User: What surface does this minibinder cover on its target, an HTH arsR-type domain-containing protein from Candidatus Woesearchaeota?

Target sequence: MEIEPLISGSKWSMIHLLSEKSRSPTELAEKTGTSIANISQQLRLLEVAGIVKKERCGSREKGKPHMLFSLNGDTAYIAAICSGFSEKKMIPADAHHQAVLRIWMLTSPEMHLSLERFYLEAEKILGVSSIAANPDSKKIMVIAKDKDSEKKVSEIKTDLEVTVAGEKQAGRMPAGYACIYSR

Starting binder: SKIDDLDLSQEPDGTAVVSIYTDDGDEKTIRQKLTSAAAVRAFLASLKEQAKAKGFTEKQAADVVAIVKVRLDPDGNDNSDDPFVRYVRKLLEQ

Backbone model:
């Protein structure tokens, strides 16, 4: 099955809405300004392709049972267009690969290699609970569970500016930071 | 209330099972044996009245028909991986 038609146009709008939370077909039709017939077809295409799943609510929200759609796991579609290497594939995106993909999506490509190297060391530290990056300032913020983890993070060799904080010291994410990883 | 979803399937004997769900939790089922192109055409022609006989409003029944027709339409985004669509299209080729 060709994947590109499944992730283009109004289907992308639905995928984005479903990435935020489970939603009913009626809600998707309202939010996208699309007919229920088109939404139903698009959801069925995505379901057959394994991109979404549906569930009947076992307990009523607001006293109503209804049909909710959600993403069927975390996946990435990758198309490589390189000299001597062209591949396209839908793959499962575990937490590690999601972090790498989030790094690649940052608007500062010059930061990608340094941030990947930092992340590969940081993910080995079990006490690291989250990593965020600011592509404009080229800064990294790491939240760690304990002082041993904070120390291990501070010992990672990198050319990036890294701030490490404990979970009790952490406030809300500062402006301009995007989440790369959370555990 | 609005039509939320349809499940479309066929049993081994060729019976189409149309399960219709509303956004307020109503569920109704339409069953019709589809074993020929003529049976499929009769099904599509009568589907709106069958839905109304199940207690759906004119608007709800129209939405049921629109959903089924869009799923069976070979133009645009093709549902050829859907077993029900494959079965019905095979019958229509007779």
């Amino acid at each position: 099955m060709e994947i590109e038609p499944l992730i283009s146009g109004s289907k992308w709008s639905m995928i984005h809405l479903l990435s935020e939370k489970s939603r009913s077909p009626t809600e998707l039709a309202e939010k996208t300004g699309t007919s229920i017939a088109n939404i139903s077809q698009q959801l069925r295409l995505l379901e057959v392709a394994g991109i979404v799943k549906k569930e009947r609510c076992g307990s009523r929200e607001k006293g109503k049972p209804h049909m909710l759609f959600s993403l069927n796991g975390d996946t990435a579609y990758i198309a490589a267009i390189c000299s001597g290497f062209s591949e396209k594939k839908m793959i499962p995106a575990d937490a590690h690969h999601q972090a790498v993909l989030r790094i690649w999506m940052l608007t500062s490509p010059e930061m990608h290699l340094s941030l990947e190297r930092f992340y590969l060391e940081a993910e080995k530290i079990l006490g690291v609970s989250s990593i965020a990056a600011n592509p404009d300032s080229k800064k990294i913020m790491v939240i760690a569970k304990d002082k041993d983890s904070e120390k291990k993070v501070s010992e990672i060799k990198t050319d990036l500016e890294v701030t490490v904080a404990g979970e009790k010291q952490a406030g809300r994410m500062p402006a301009g930071y995007a989440c790369i990883y959370s555990r | 209330s609005k039509i939320d979803d349809l499940d479309l399937s066929q049993e081994p004997d060729g019976t189409a099972v149309v399960s219709i769900y509303t956004d307020d939790g109503d569920e109704k089922t339409i069953r019709q044996k589809l074993t020929s192109a003529a049976a499929v055409r009769a099904f599509l022609a009568s589907l709106k009245e069958q839905a109304k006989a199940k207690g759906f409003t004119e608007k709800q029944a129209a939405d049921v028909v629109a959903i089924v027709k869009v799923r069976l339409d070979p133009d645009g985004n093709d549902n050829s991986d859907d077993p029900f669509v494959r079965y019905v299209r095979k019958l229509l080729e007779q």

Model: It covers the target's helical face from I36 to V48, the nearby P25 and T26, and strands carrying K54, R56 and M67. Every structure and effect described here is a computer prediction, not a measurement.

User: Would the binder's R71→I variant outcompete the starting design?

Model: No, it is predicted to lose by a wide margin. R71, in the binder's second helix, hydrogen-bonds to target S40 and rests against target R44 despite their like charges. Isoleucine cannot make that bond, and no reliable binding arrangement emerges.

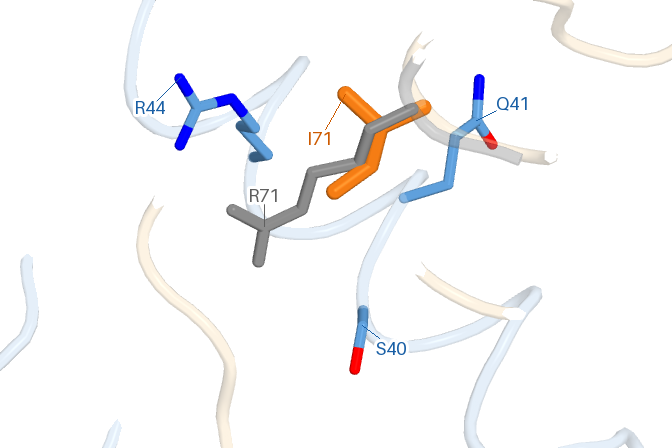
R71→I beside target S40, Q41 and R44, with the old side chain gray, the new one orange and target residues blue. These views use one predicted model apiece and draw its polar contacts as dashes; the text goes by what most predictions agree on, which may be fewer bonds.

User: Does D5→P improve recognition of the target?

Model: No, predicted recognition worsens sharply. D5, in the binder's first strand, forms a salt bridge with target K54 and touches target M67. Proline removes the charge and a backbone NH, which may disturb the strand. The variant has no dependable placement.

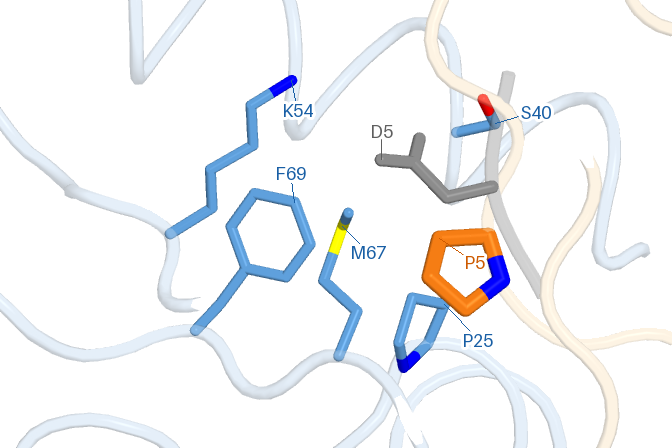
D5→P with target P25, S40, K54, M67 and F69.

User: Evaluate P83→V: better binder, worse or equivalent?

Model: A much worse binder in the prediction, with no convincing complex. P83, in the binder's third helix, only grazes target R44, so its contacts don't explain the loss.

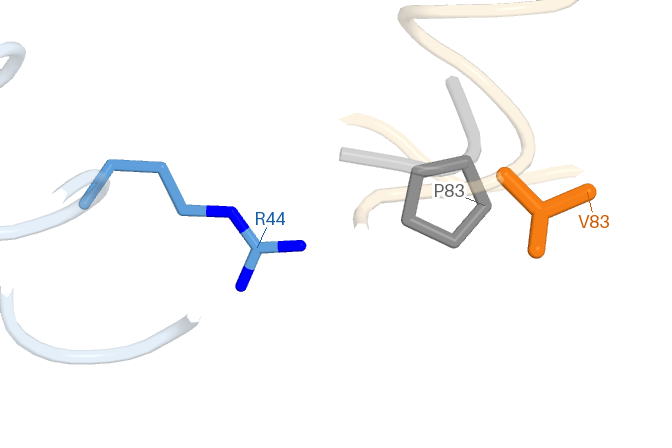
P83→V, overlaid on the earlier pose, near target R44.

User: True or false: with I3→G/D5→K/V70→L/N77→F, the binder falls behind the running best.

Model: True, it is expected to bind far less well, and its position is uncertain. Lysine 5 could repel target K54, the aspartate's former partner. But binder V70 also lies against target Q41, and I3 and N77 brush the target, so no single replacement can be blamed.

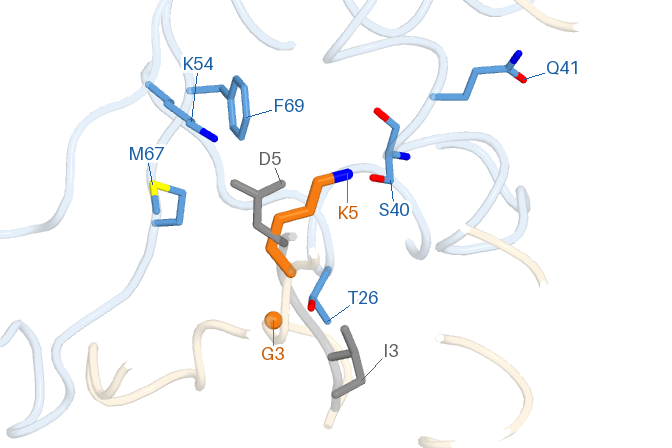
D5→K and I3→G, overlaid on the earlier pose, with target T26, S40, K54 and M67.

User: Should D4→Y/Y21→I/R71→Y/P83→T be considered a gain-of-binding variant?

Model: No, it loses heavily in modelled binding and finds no trustworthy fit. The replacements remove the groups that hydrogen-bond binder D4 to target T26, Y21 to target R56 and R71 to target S40. Their separate costs are unknown.

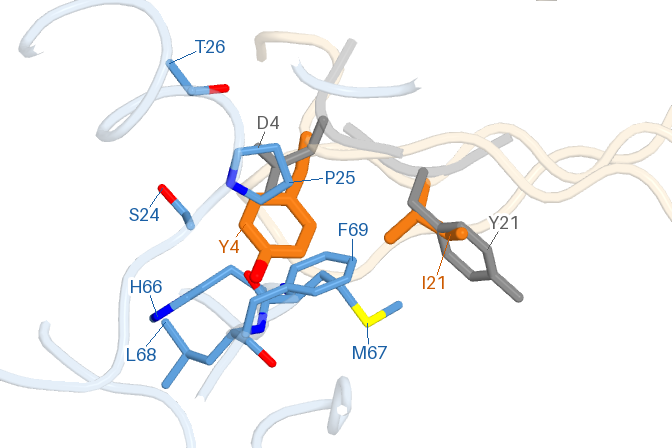
D4→Y and Y21→I, overlaid on the earlier pose, with target P25, T26, H66 and M67.

User: Summarise the binding consequence of D5→F.

Model: Enhanced binding is predicted, and this becomes the running best. The salt bridge to target K54 gives way to a ring nestled among target P25, S40, K54 and F69. Covering this largely nonpolar patch seems worth more than the charge pair. Elsewhere, binder N77 gains a hydrogen bond to target K11 and P74 meets target Q41, while K2 loses its salt bridge to target E30.

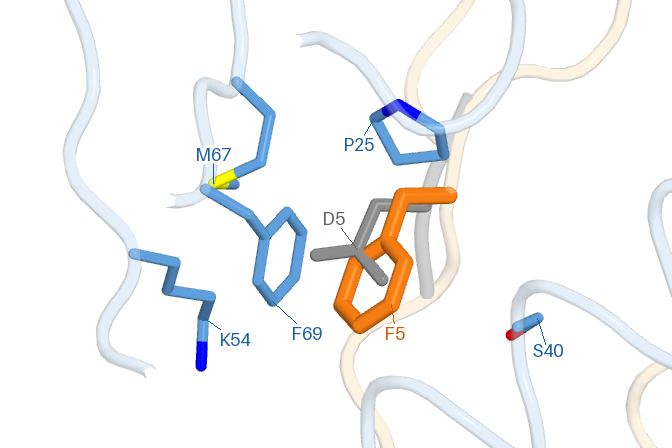
D5→F among target P25, S40, K54, M67 and F69.

User: Would V70→S outcompete the running best?

Model: No, it is expected to lose badly, with no settled binding mode. V70, in the binder's second helix, sits against target A37 and Q41. The smaller, polar serine may offer too little packing in this particular design.

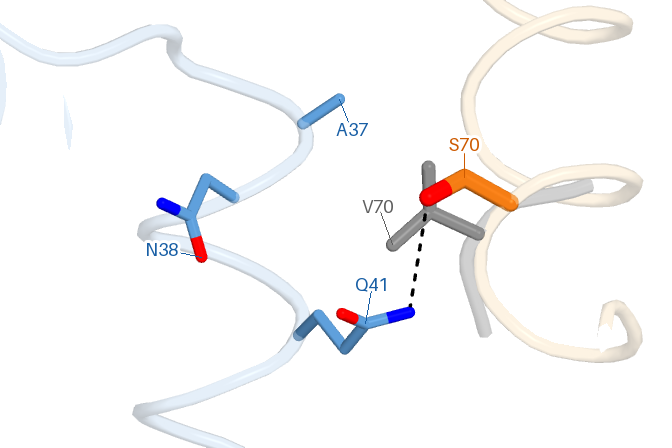
V70→S facing target A37, N38 and Q41.

User: Does K2→D/Y21→E/A66→I/N79→K improve recognition?

Model: No, computed recognition is far worse, and the docking is unreliable. Binder Y21 lies on target M67 and N79 on target L45, whereas K2 and A66 hardly reach the target. Putting charges against two nonpolar side chains could be costly, but this step cannot separate the effects.

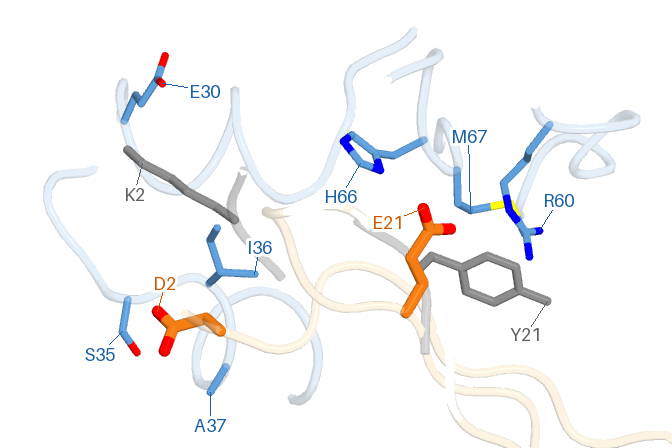
Y21→E and K2→D with target E30, R60, H66 and M67.

User: Is N79→E better, worse or equivalent?

Model: A worse binder, by prediction. The binder's loop residue N79 rests on target L45, but glutamate keeps no lasting contact, and neighboring N77 loses its bond to target K11. A charge probably suits that leucine surface poorly.

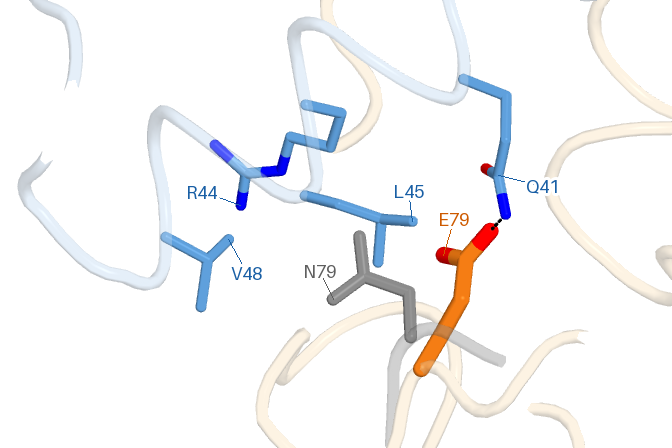
N79→E near target Q41, R44, L45 and V48.

User: True or false: V70→I no longer matches the running best.

Model: True, it is modelled to bind less well. Isoleucine keeps valine's contacts with target A37 and Q41 and adds N38, yet binder N77 loses its bond to target K11. The extra bulk may nudge that loop away.

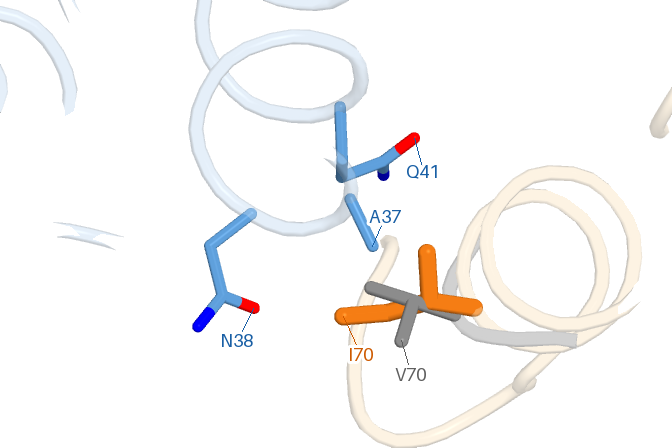
V70→I against target A37, N38 and Q41.

User: Is V70→S/R71→I/K90→E/E93→A a gain-of-binding variant?

Model: Yes, it gains predicted binding, and all four replacements carry forward. Binder S70 keeps only target A37 as a partner. I71 gives up the bond to target S40 but still leans on target R44, now without charge repulsion. R44 also gains a salt bridge from binder D7, which leaves target K54, and a hydrogen bond from the binder's L8 backbone. Positions 90 and 93 make no persistent target contact.

V70→S and R71→I each fare very poorly alone in earlier designs, so their effects seem to depend on context. None of the four can take sole credit.

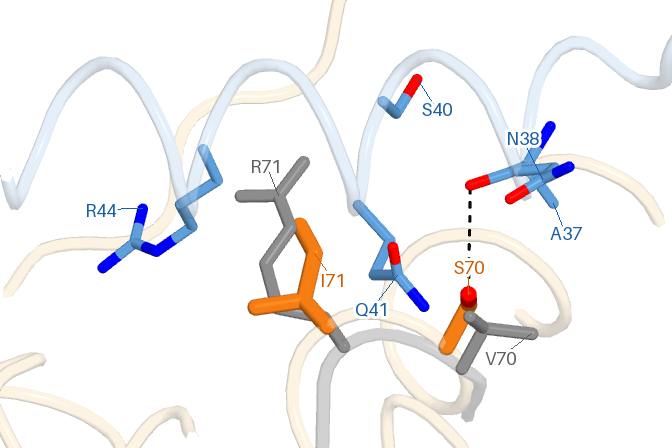
R71→I and V70→S with target A37, S40, Q41 and R44.

User: What is the binding consequence of Y21→P?

Model: Greatly reduced binding is predicted, with no credible complex. Y21, in the binder's second strand, lies across target H66 and M67. Proline removes that broad ring and probably distorts the strand too.

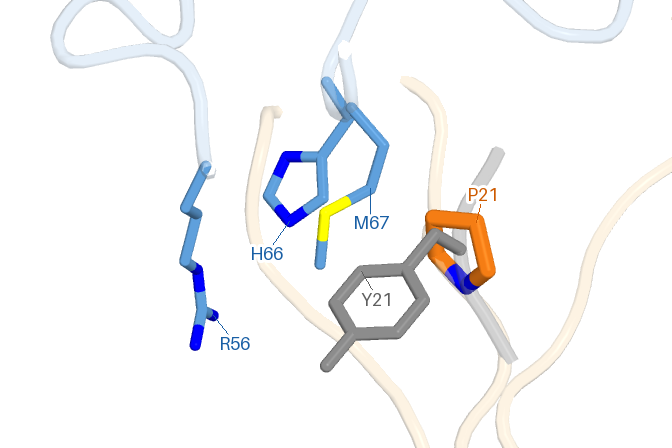
Y21→P, overlaid on the earlier pose, with target R56, H66 and M67.

User: Would F5→L outcompete the running best?

Model: No, it plausibly loses in the prediction. Leucine keeps target P25 and F69 and picks up S40, but lets go of K54 and M67. The binder shifts, and its I67 leaves target I36 and S40. The larger aromatic ring apparently fills this patch better.

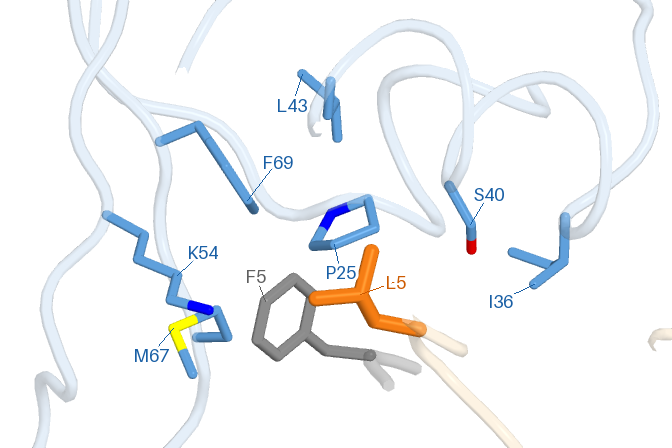
F5→L among target P25, S40, K54, M67 and F69.

User: Does F84→L improve recognition?

Model: No, modelled recognition worsens greatly. Either residue, in the binder's third helix, only skims target R44. Yet binder I67 loses target S40 and P74 loses target Q41, although D7 regains target K54. The effect looks indirect, perhaps through the binder's internal packing.

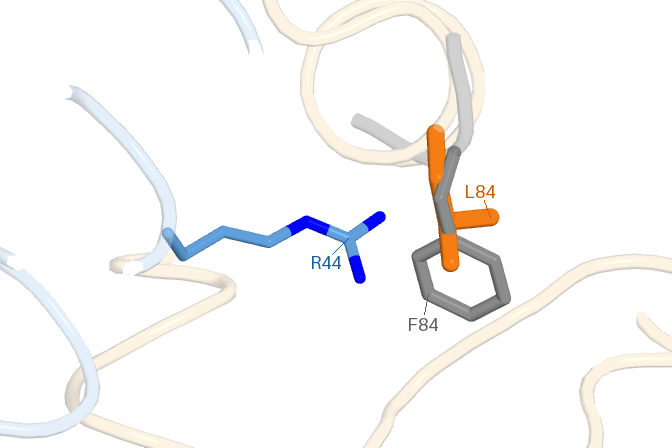
F84→L near target R44.

User: How does I67→Y rate: better, worse or equivalent?

Model: A better binder as computed, and the new running best. In the binder's second helix, isoleucine touches target I36, A37 and S40, whereas tyrosine lies along S40 and Q41. Binder I3 and L6 take over target I36 and A37, and F5 regains target S40. This rearranged packing may outweigh the loss of binder D4's hydrogen bonds to target T26.

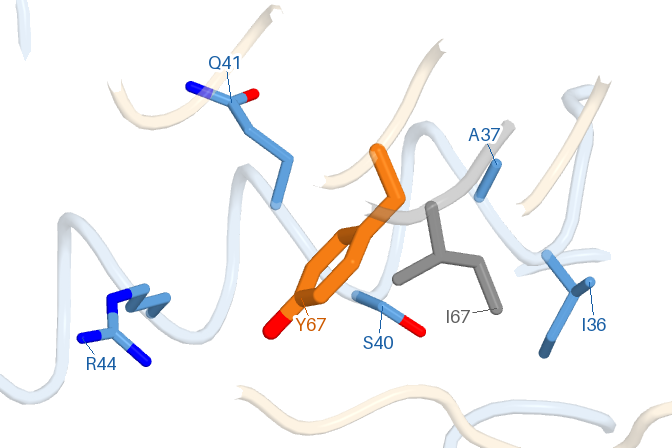
I67→Y beside target I36, A37, S40 and Q41.

User: True or false: I3→S/D7→W/S70→T/D82→N falls behind the running best.

Model: True, predicted binding is far weaker, and no arrangement is reliable. Two salt bridges lose their acids, binder D7 with target K54 and binder D82 with target R44. The side chains resting on target I36 and Q41 change too, so the lost charges are only a likely contributor.

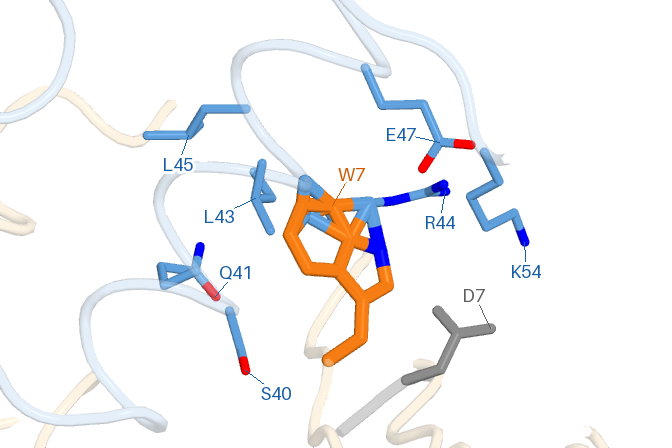
D7→W with target R44, E47 and K54.

User: Should D4→V count as a gain-of-binding variant?

Model: No, the expected effect is about neutral, so it is not kept. Binder D4 now only brushes target P25, T26 and their surroundings, and valine does much the same. Binder I3 leaves target I36 and E27 loses its salt bridge to target R60, at no evident net cost.

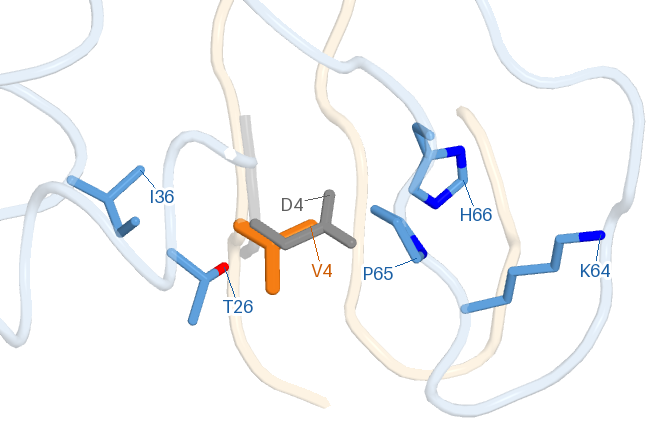
D4→V near target T26, I36 and H66.

User: Summarise what L8→S does to binding.

Model: Predicted binding is essentially unaltered, and the running best stands. Both residues hydrogen-bond to target R44 through the binder's backbone, which may explain the tolerance. Serine adds a side-chain bond to R44, but binder E27 loses target R60.

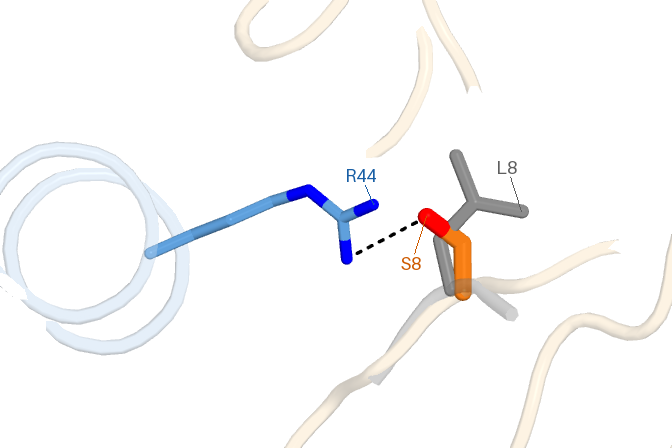
L8→S beside target R44.

User: Which design is best overall, and what does this target want?

Model: The best carries D5→F/I67→Y/V70→S/R71→I/K90→E/E93→A. It is predicted to bind far better than the start, with a confidently modelled interface.

Final binder: SKIDFLDLSQEPDGTAVVSIYTDDGDEKTIRQKLTSAAAVRAFLASLKEQAKAKGFTEKQAADVVAYVKSILDPDGNDNSDDPFVRYVRELLAQ

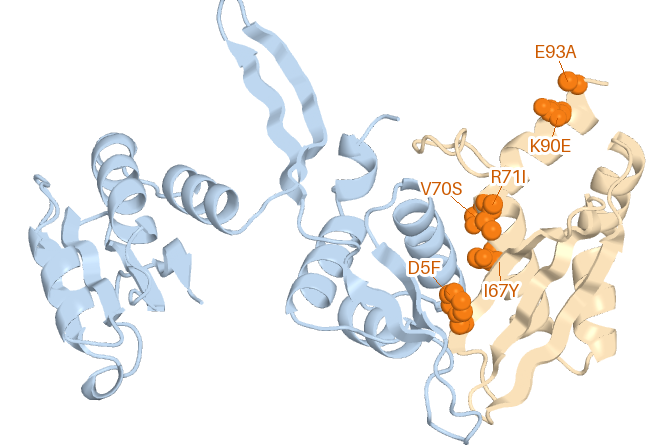
The final complex, with the target pale blue, the binder pale orange and side chains that differ from the start as orange spheres.

The predictions favor aromatic rings at binder position 5, against target P25, S40, M67 and F69, and at position 67, along target S40 and Q41. They also favor keeping binder Y21 over target R56, H66 and M67, though only proline is tried there on its own.

Around these rings, the favored design answers the target's positive charges with acids: binder D7 for K54, E27 for R56 and R60, and D82 for R44. The binder's backbone at positions 6 and 8 bonds to target S40 and R44. Small S70 and nonpolar I71 are favored only as part of their four-replacement set, while positions 4 and 8 tolerate the side-chain changes tried singly.

The predictions argue against proline at binder strand positions 5 and 21, leucine in place of F5, glutamate at 79 and isoleucine at 70. They also favor leaving binder P83 and F84 alone, however little those residues touch the target.